The target was HigB, a RelE-like toxin of a type II toxin-antitoxin system from unclassified Caudoviricetes, possibly represented here by a single domain.

Target sequence: MRWWNCLIITYSSKKVEKCFSDASLLKRKVDPSWVQTIARQLKAFAAADNFGDFLKLGLWHPELLHGDDHPFWSLRITPNVRLIFTPSESGESVTIREIKVEGVCDYHGGKKNWYIP

Starting 75-residue minibinder: SPSPAAQAKIAALREELRRLYRAHMRRQGEILRDYLESPDKSPEALHDMFLKAFFAGVVYDGRAYLIYKRMEALQ

The target site comprised an N-terminal stretch (Arg2 to Tyr11), the neighbouring strand residue Glu98, and helical surfaces within Glu17 to Lys27 and Val35 to Ala46. The binder faced it with its second helix. All structures and binding effects were computed rather than measured, and could be mistaken.

## Design 1

Variant p.Phe54Met/p.Asp61Arg showed no predicted change in affinity from the starting baseline. Met54 kept the aromatic ring's contacts with target Ala39 and Lys43 but not Leu42. Arg61 only grazed target Trp3 and Ala46, as Asp61 had grazed Trp4. A flexible hydrophobic side chain apparently sufficed at position 54.

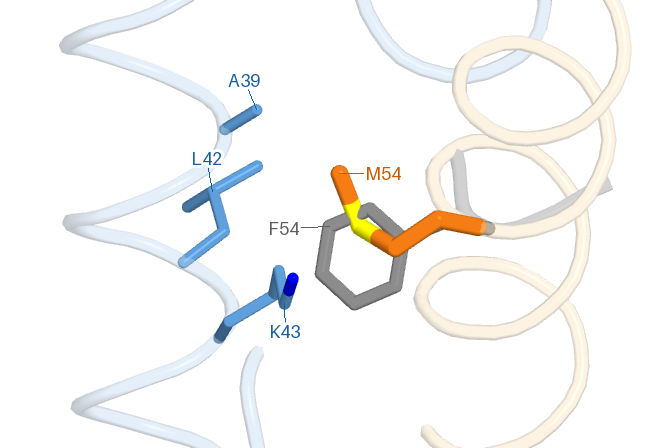
p.Phe54Met beside target Ala39, Leu42 and Lys43, with the old side chain gray, the new one orange and target residues blue. Each close-up shows one of several predicted models, with close polar atoms joined by dashes; some don't hold up in repeat predictions, and the text doesn't count them.

## Design 2

Introducing p.Ala56Ser, p.Val59Thr and p.Tyr65Gln increased predicted affinity, and all were carried forward. Thr59, similar in shape to valine but bearing a hydroxyl, lost contact with target Tyr11 and hydrogen-bonded to Ser21. Residue 56, previously just brushing that serine, formed a backbone-to-backbone hydrogen bond with it. Gln65 stayed against target Ile8 and exchanged Glu98 for Trp3. The new hydrogen bonds plausibly helped, although no replacement was isolated.

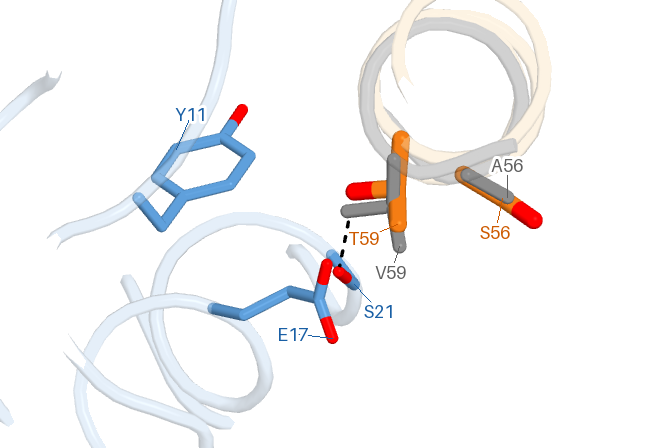
p.Val59Thr and p.Ala56Ser with target Tyr11, Glu17 and Ser21.

## Design 3

Computationally, the binder carrying p.Leu51Val, p.Arg63Lys and p.Leu66Phe bound far less favorably than the baseline and could not be placed reliably. Leu51 had rested on target Val35, Arg63 had paired with Glu17 near the like-charged Lys14, and Leu66 had covered Ile8 and Thr10. Valine's shorter reach, lysine's different geometry or phenylalanine's bulk could each have been responsible.

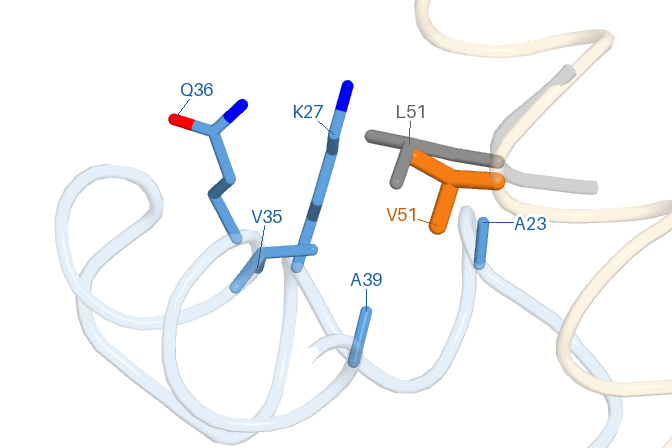
p.Leu51Val among target Lys27, Val35, Gln36 and Ala39.

## Design 4

The modelled interaction of the p.Ala64Leu/p.Gln65Tyr/p.Leu66Lys variant kept the strength of the baseline. Leu64 reached target Trp3, where alanine had made no stable contact. Tyr65 traded Trp3 for Glu98, and Lys66 retained Thr10 but lost Ile8. These gains and losses may have cancelled.

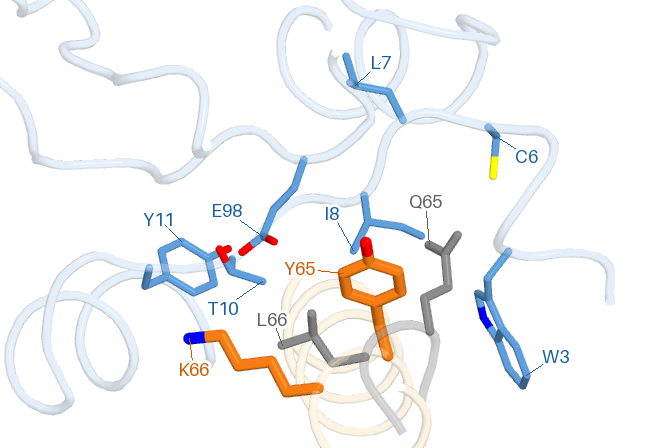
p.Gln65Tyr and p.Leu66Lys near target Trp3, Ile8, Thr10 and Glu98.

## Design 5

For p.Gly57Ala, the predicted consequence for complex formation was negligible. Neither residue engaged the target consistently, and alanine's greater helix propensity brought no evident benefit.

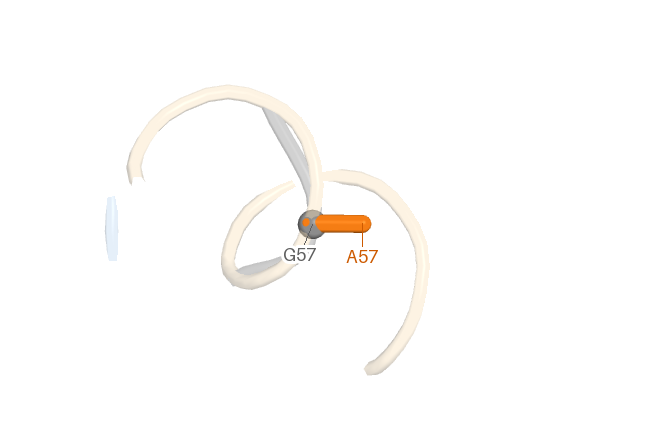
p.Gly57Ala, with no target residue close enough to draw.

## Design 6

With p.Asp48Met, p.Phe55Arg and p.Lys69Ile present, the binder's predicted hold loosened greatly, and no dependable complex emerged. Phe55 had occupied a hydrophobic pocket formed by target Phe20, Leu26, Val35, Ile38, Ala39 and Leu42, a poor environment for a charged arginine. The other replacements removed the charges pairing Asp48 with target Lys27 and Lys69 with target Glu98, so the cause remained ambiguous.

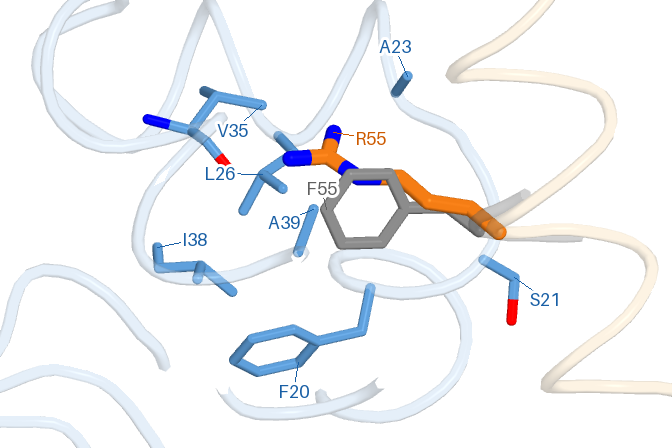
p.Phe55Arg laid onto the baseline pose, among target Phe20, Leu26, Val35 and Ile38.

## Design 7

Variant p.Leu66Lys showed no change in computed affinity. Lysine's aliphatic stem preserved leucine's contacts with target Ile8 and Thr10, while its amine formed a salt bridge with Glu98. Binder Lys69 lost its own bridge to that glutamate, suggesting that one ion pair had simply replaced another.

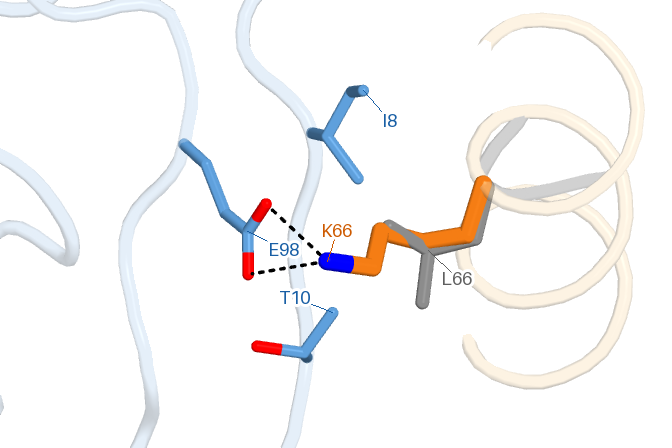
p.Leu66Lys with target Ile8, Thr10 and Glu98.

## Design 8

Introducing p.Phe50Gly left predicted affinity essentially unchanged. Neither residue made lasting target contact, which probably explained why so large a ring was dispensable. Binder Thr59 no longer packed against target Ser21, at no apparent cost.

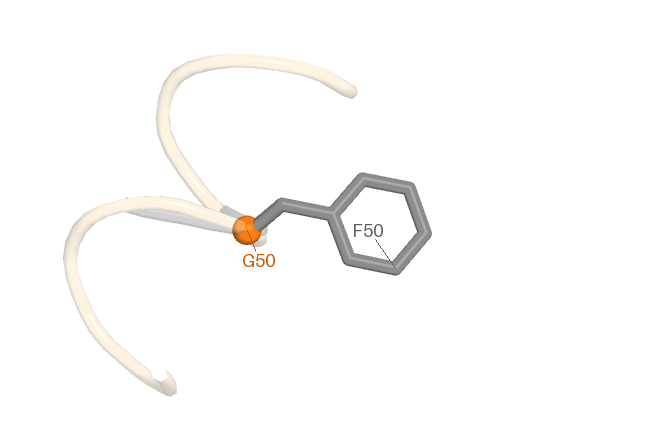
p.Phe50Gly, with no target residue within drawing range.

## Design 9

Computationally, the binder carrying p.Ala64Asp bound far less favorably than the baseline, and its placement became uncertain. Ala64 had no stable partner, so lost contacts did not explain this. Leucine here had been tolerated and had touched target Trp3, suggesting that a carboxylate suited this nonpolar neighbourhood poorly. Aspartate might also have destabilized the helix.

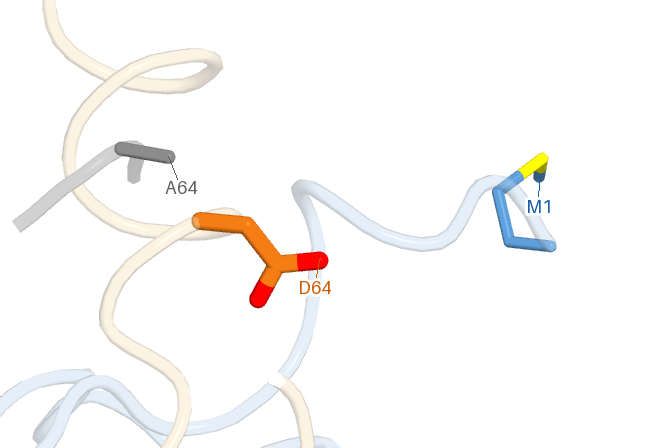
p.Ala64Asp near target Met1.

## Design 10

The predicted interaction of the p.Asp61Met/p.Gln65Asp/p.Tyr68Ile variant matched the baseline in strength. Met61 brushed target Ala46, where aspartate had lacked a steady partner. Asp65 kept target Ile8, but both it and Ile68 lost their predecessors' contacts with Trp3. Those contacts appeared dispensable in this combination.

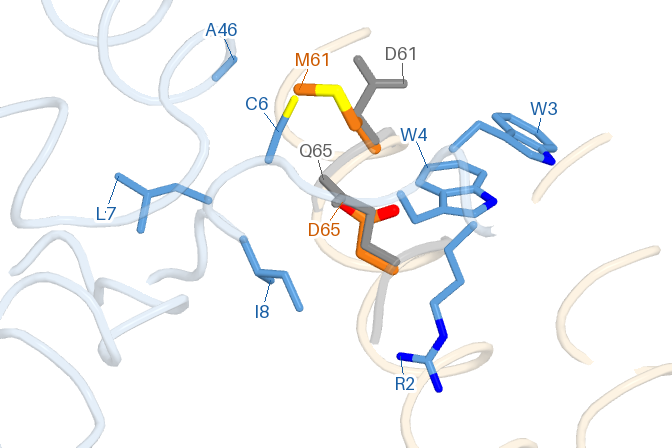
p.Gln65Asp and p.Asp61Met near target Trp3, Ile8 and Ala46.

## Design 11

For p.Asp48Ser, p.Phe55Tyr and p.Tyr68Ser, the predicted consequence was a large loss in binding, without a credible bound orientation. Tyrosine would have brought a hydroxyl into the nonpolar pocket that had held Phe55. The serines also removed Asp48's charge opposite target Lys27 and Tyr68's ring against target Trp3. Since the latter contact had been expendable in design 10, positions 48 and 55 were the likelier causes.

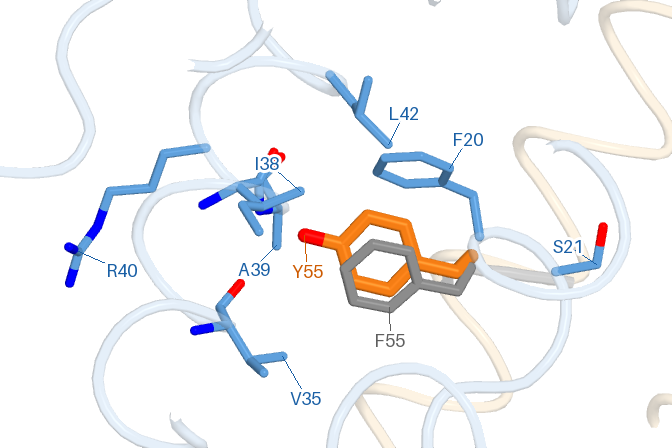
p.Phe55Tyr laid onto the baseline pose, among target Phe20, Val35, Ile38 and Leu42.

## Design 12

With p.His47Gln present, the binder's predicted hold tightened, and this design became the baseline. Histidine and glutamine both hydrogen-bonded to target Gln36, and the only other change was lost packing between binder Thr59 and target Ser21. The contacts therefore did not account for the gain.

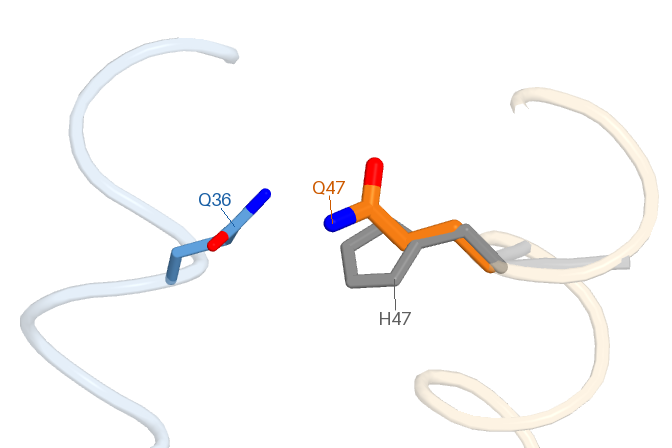
p.His47Gln beside target Gln36.

## Design 13

Variant p.Lys9Arg/p.Asp61Leu showed a predicted gain in affinity, and both replacements were retained. Position 9, in the binder's first helix, made no sustained target contact before or after. Leu61 packed against target Trp3, which aspartate had not engaged. Binder Gln65 also gained a hydrogen bond to the backbone of target Cys6, while binder Val58 lost contact with Ile9. Hydrophobic packing on the indole was the likeliest explanation, though not isolated. Arginine and methionine at position 61 had only skimmed the target, in designs that gained nothing.

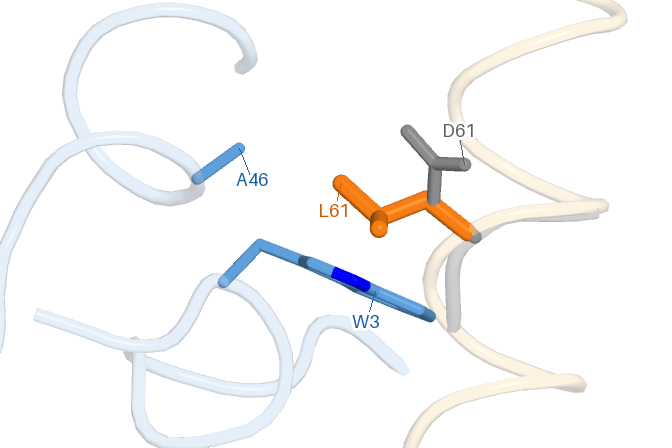
p.Asp61Leu with target Trp3 and Ala46.

## Design 14

Introducing p.Leu51Ile and p.Gly62Glu sharply decreased predicted affinity and left the binding mode unresolved. Leu51 had lain against target Val35, while Gly62 had just touched the strand at Ile8 and Ile9, possibly leaving no room for glutamate. Alternatively, β-branched isoleucine may have fitted poorly, as valine might have in design 3. Neither was examined alone.

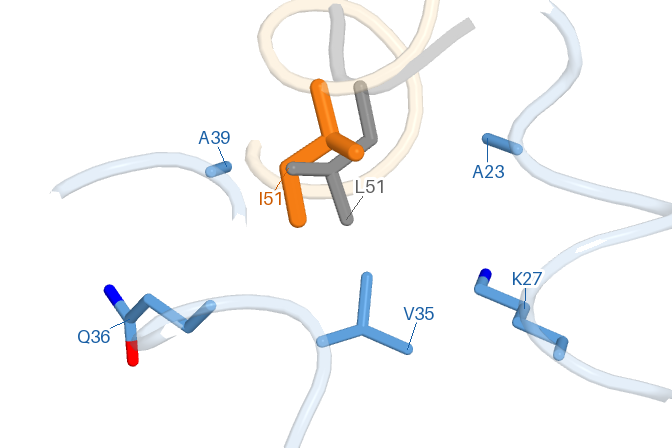
p.Leu51Ile among target Lys27, Val35, Gln36 and Ala39.

## Design 15

Computationally, the binder carrying p.Gln47Gly and p.Glu72Gln bound comparably to the baseline. By this stage Gln47 only grazed target Gln36, so glycine had little to lose. Gln72 gave up glutamate's salt bridge with target Arg2 and hydrogen bond to Trp4, suggesting that these bonds at the edge of the site contributed little.

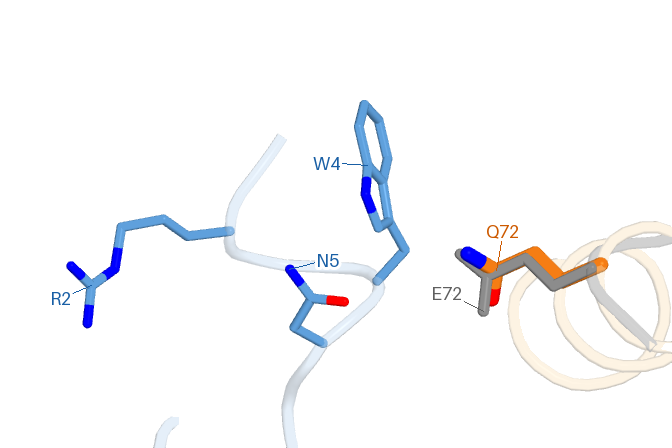
p.Glu72Gln near target Arg2, Trp4 and Asn5.

## Design 16

The modelled interaction of the p.Phe55His/p.Arg63Asn/p.Gln65Lys variant was much weaker than that of the baseline, with no trustworthy arrangement of the chains. Histidine offered the hydrophobic pocket a smaller, polar ring, and asparagine could not reproduce Arg63's salt bridge with target Glu17. Gln65 had hydrogen-bonded to the backbone of target Trp3 and Cys6 and packed against Trp3, Trp4 and Ile8. Any of these replacements could have contributed.

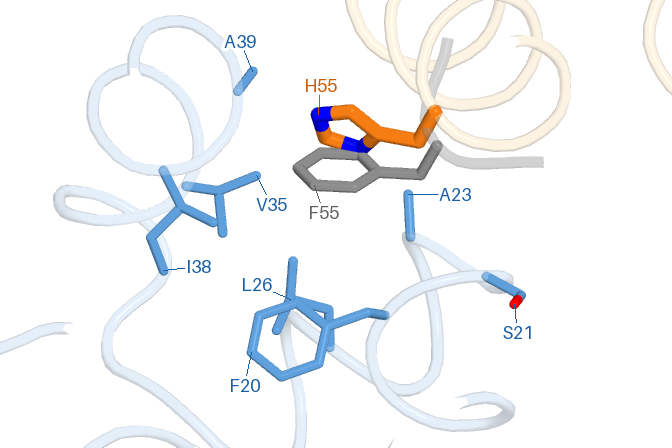
p.Phe55His laid onto the baseline pose, among target Phe20, Leu26, Val35 and Ile38.

## Design 17

For p.Lys52Ile, p.Phe55Tyr and p.Glu72Arg, the predicted consequence was a severe loss in binding, with no convincing complex. Lys52 had leaned on target Ala23, and Arg72 put a positive charge where glutamate had paired with target Arg2. Tyr55 was shared with design 11, which pointed to, without proving, a pocket intolerant of the hydroxyl.

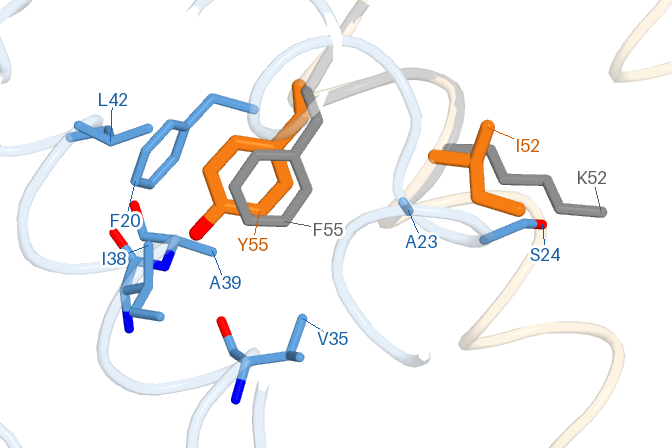
p.Phe55Tyr and p.Lys52Ile laid onto the baseline pose, near target Phe20, Ala23, Val35 and Leu42.

## Final design and target preferences

Design 13 was the best overall, with a confidently modelled interface and far stronger predicted binding than the start. It carried p.Lys9Arg, p.His47Gln, p.Ala56Ser, p.Val59Thr, p.Asp61Leu and p.Tyr65Gln.

Final sequence: SPSPAAQARIAALREELRRLYRAHMRRQGEILRDYLESPDKSPEALQDMFLKAFFSGVTYLGRAQLIYKRMEALQ

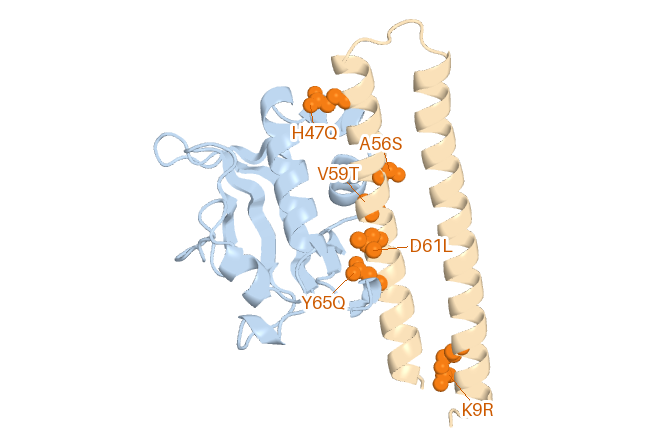
The final complex, with the target pale blue, the binder pale orange and side chains differing from the start as orange spheres.

The predictions favored a hydrophobic core, with binder Phe55 in the pocket between target Phe20 and Leu42, flanked by Leu51 and a nonpolar residue at position 54. They also favored Ser56 and Thr59 beside target Ser21, Leu61 against Trp3, and Gln65 along the N-terminal backbone, although each arrived with other replacements. Gln47 helped for unclear reasons and later appeared replaceable. Salt bridges from binder Asp48 to target Lys27 and from Arg63 to Glu17 persisted in the best design, whereas binder positions 50, 57 and 66 tolerated the single replacements made.

The clearest feature to avoid was aspartate at binder position 64. Polar or charged groups at 55, β-branching at 51, glutamate at 62 and replacement of Asp48 or Arg63 were also suspect, though each accompanied large predicted losses only in combination with other changes.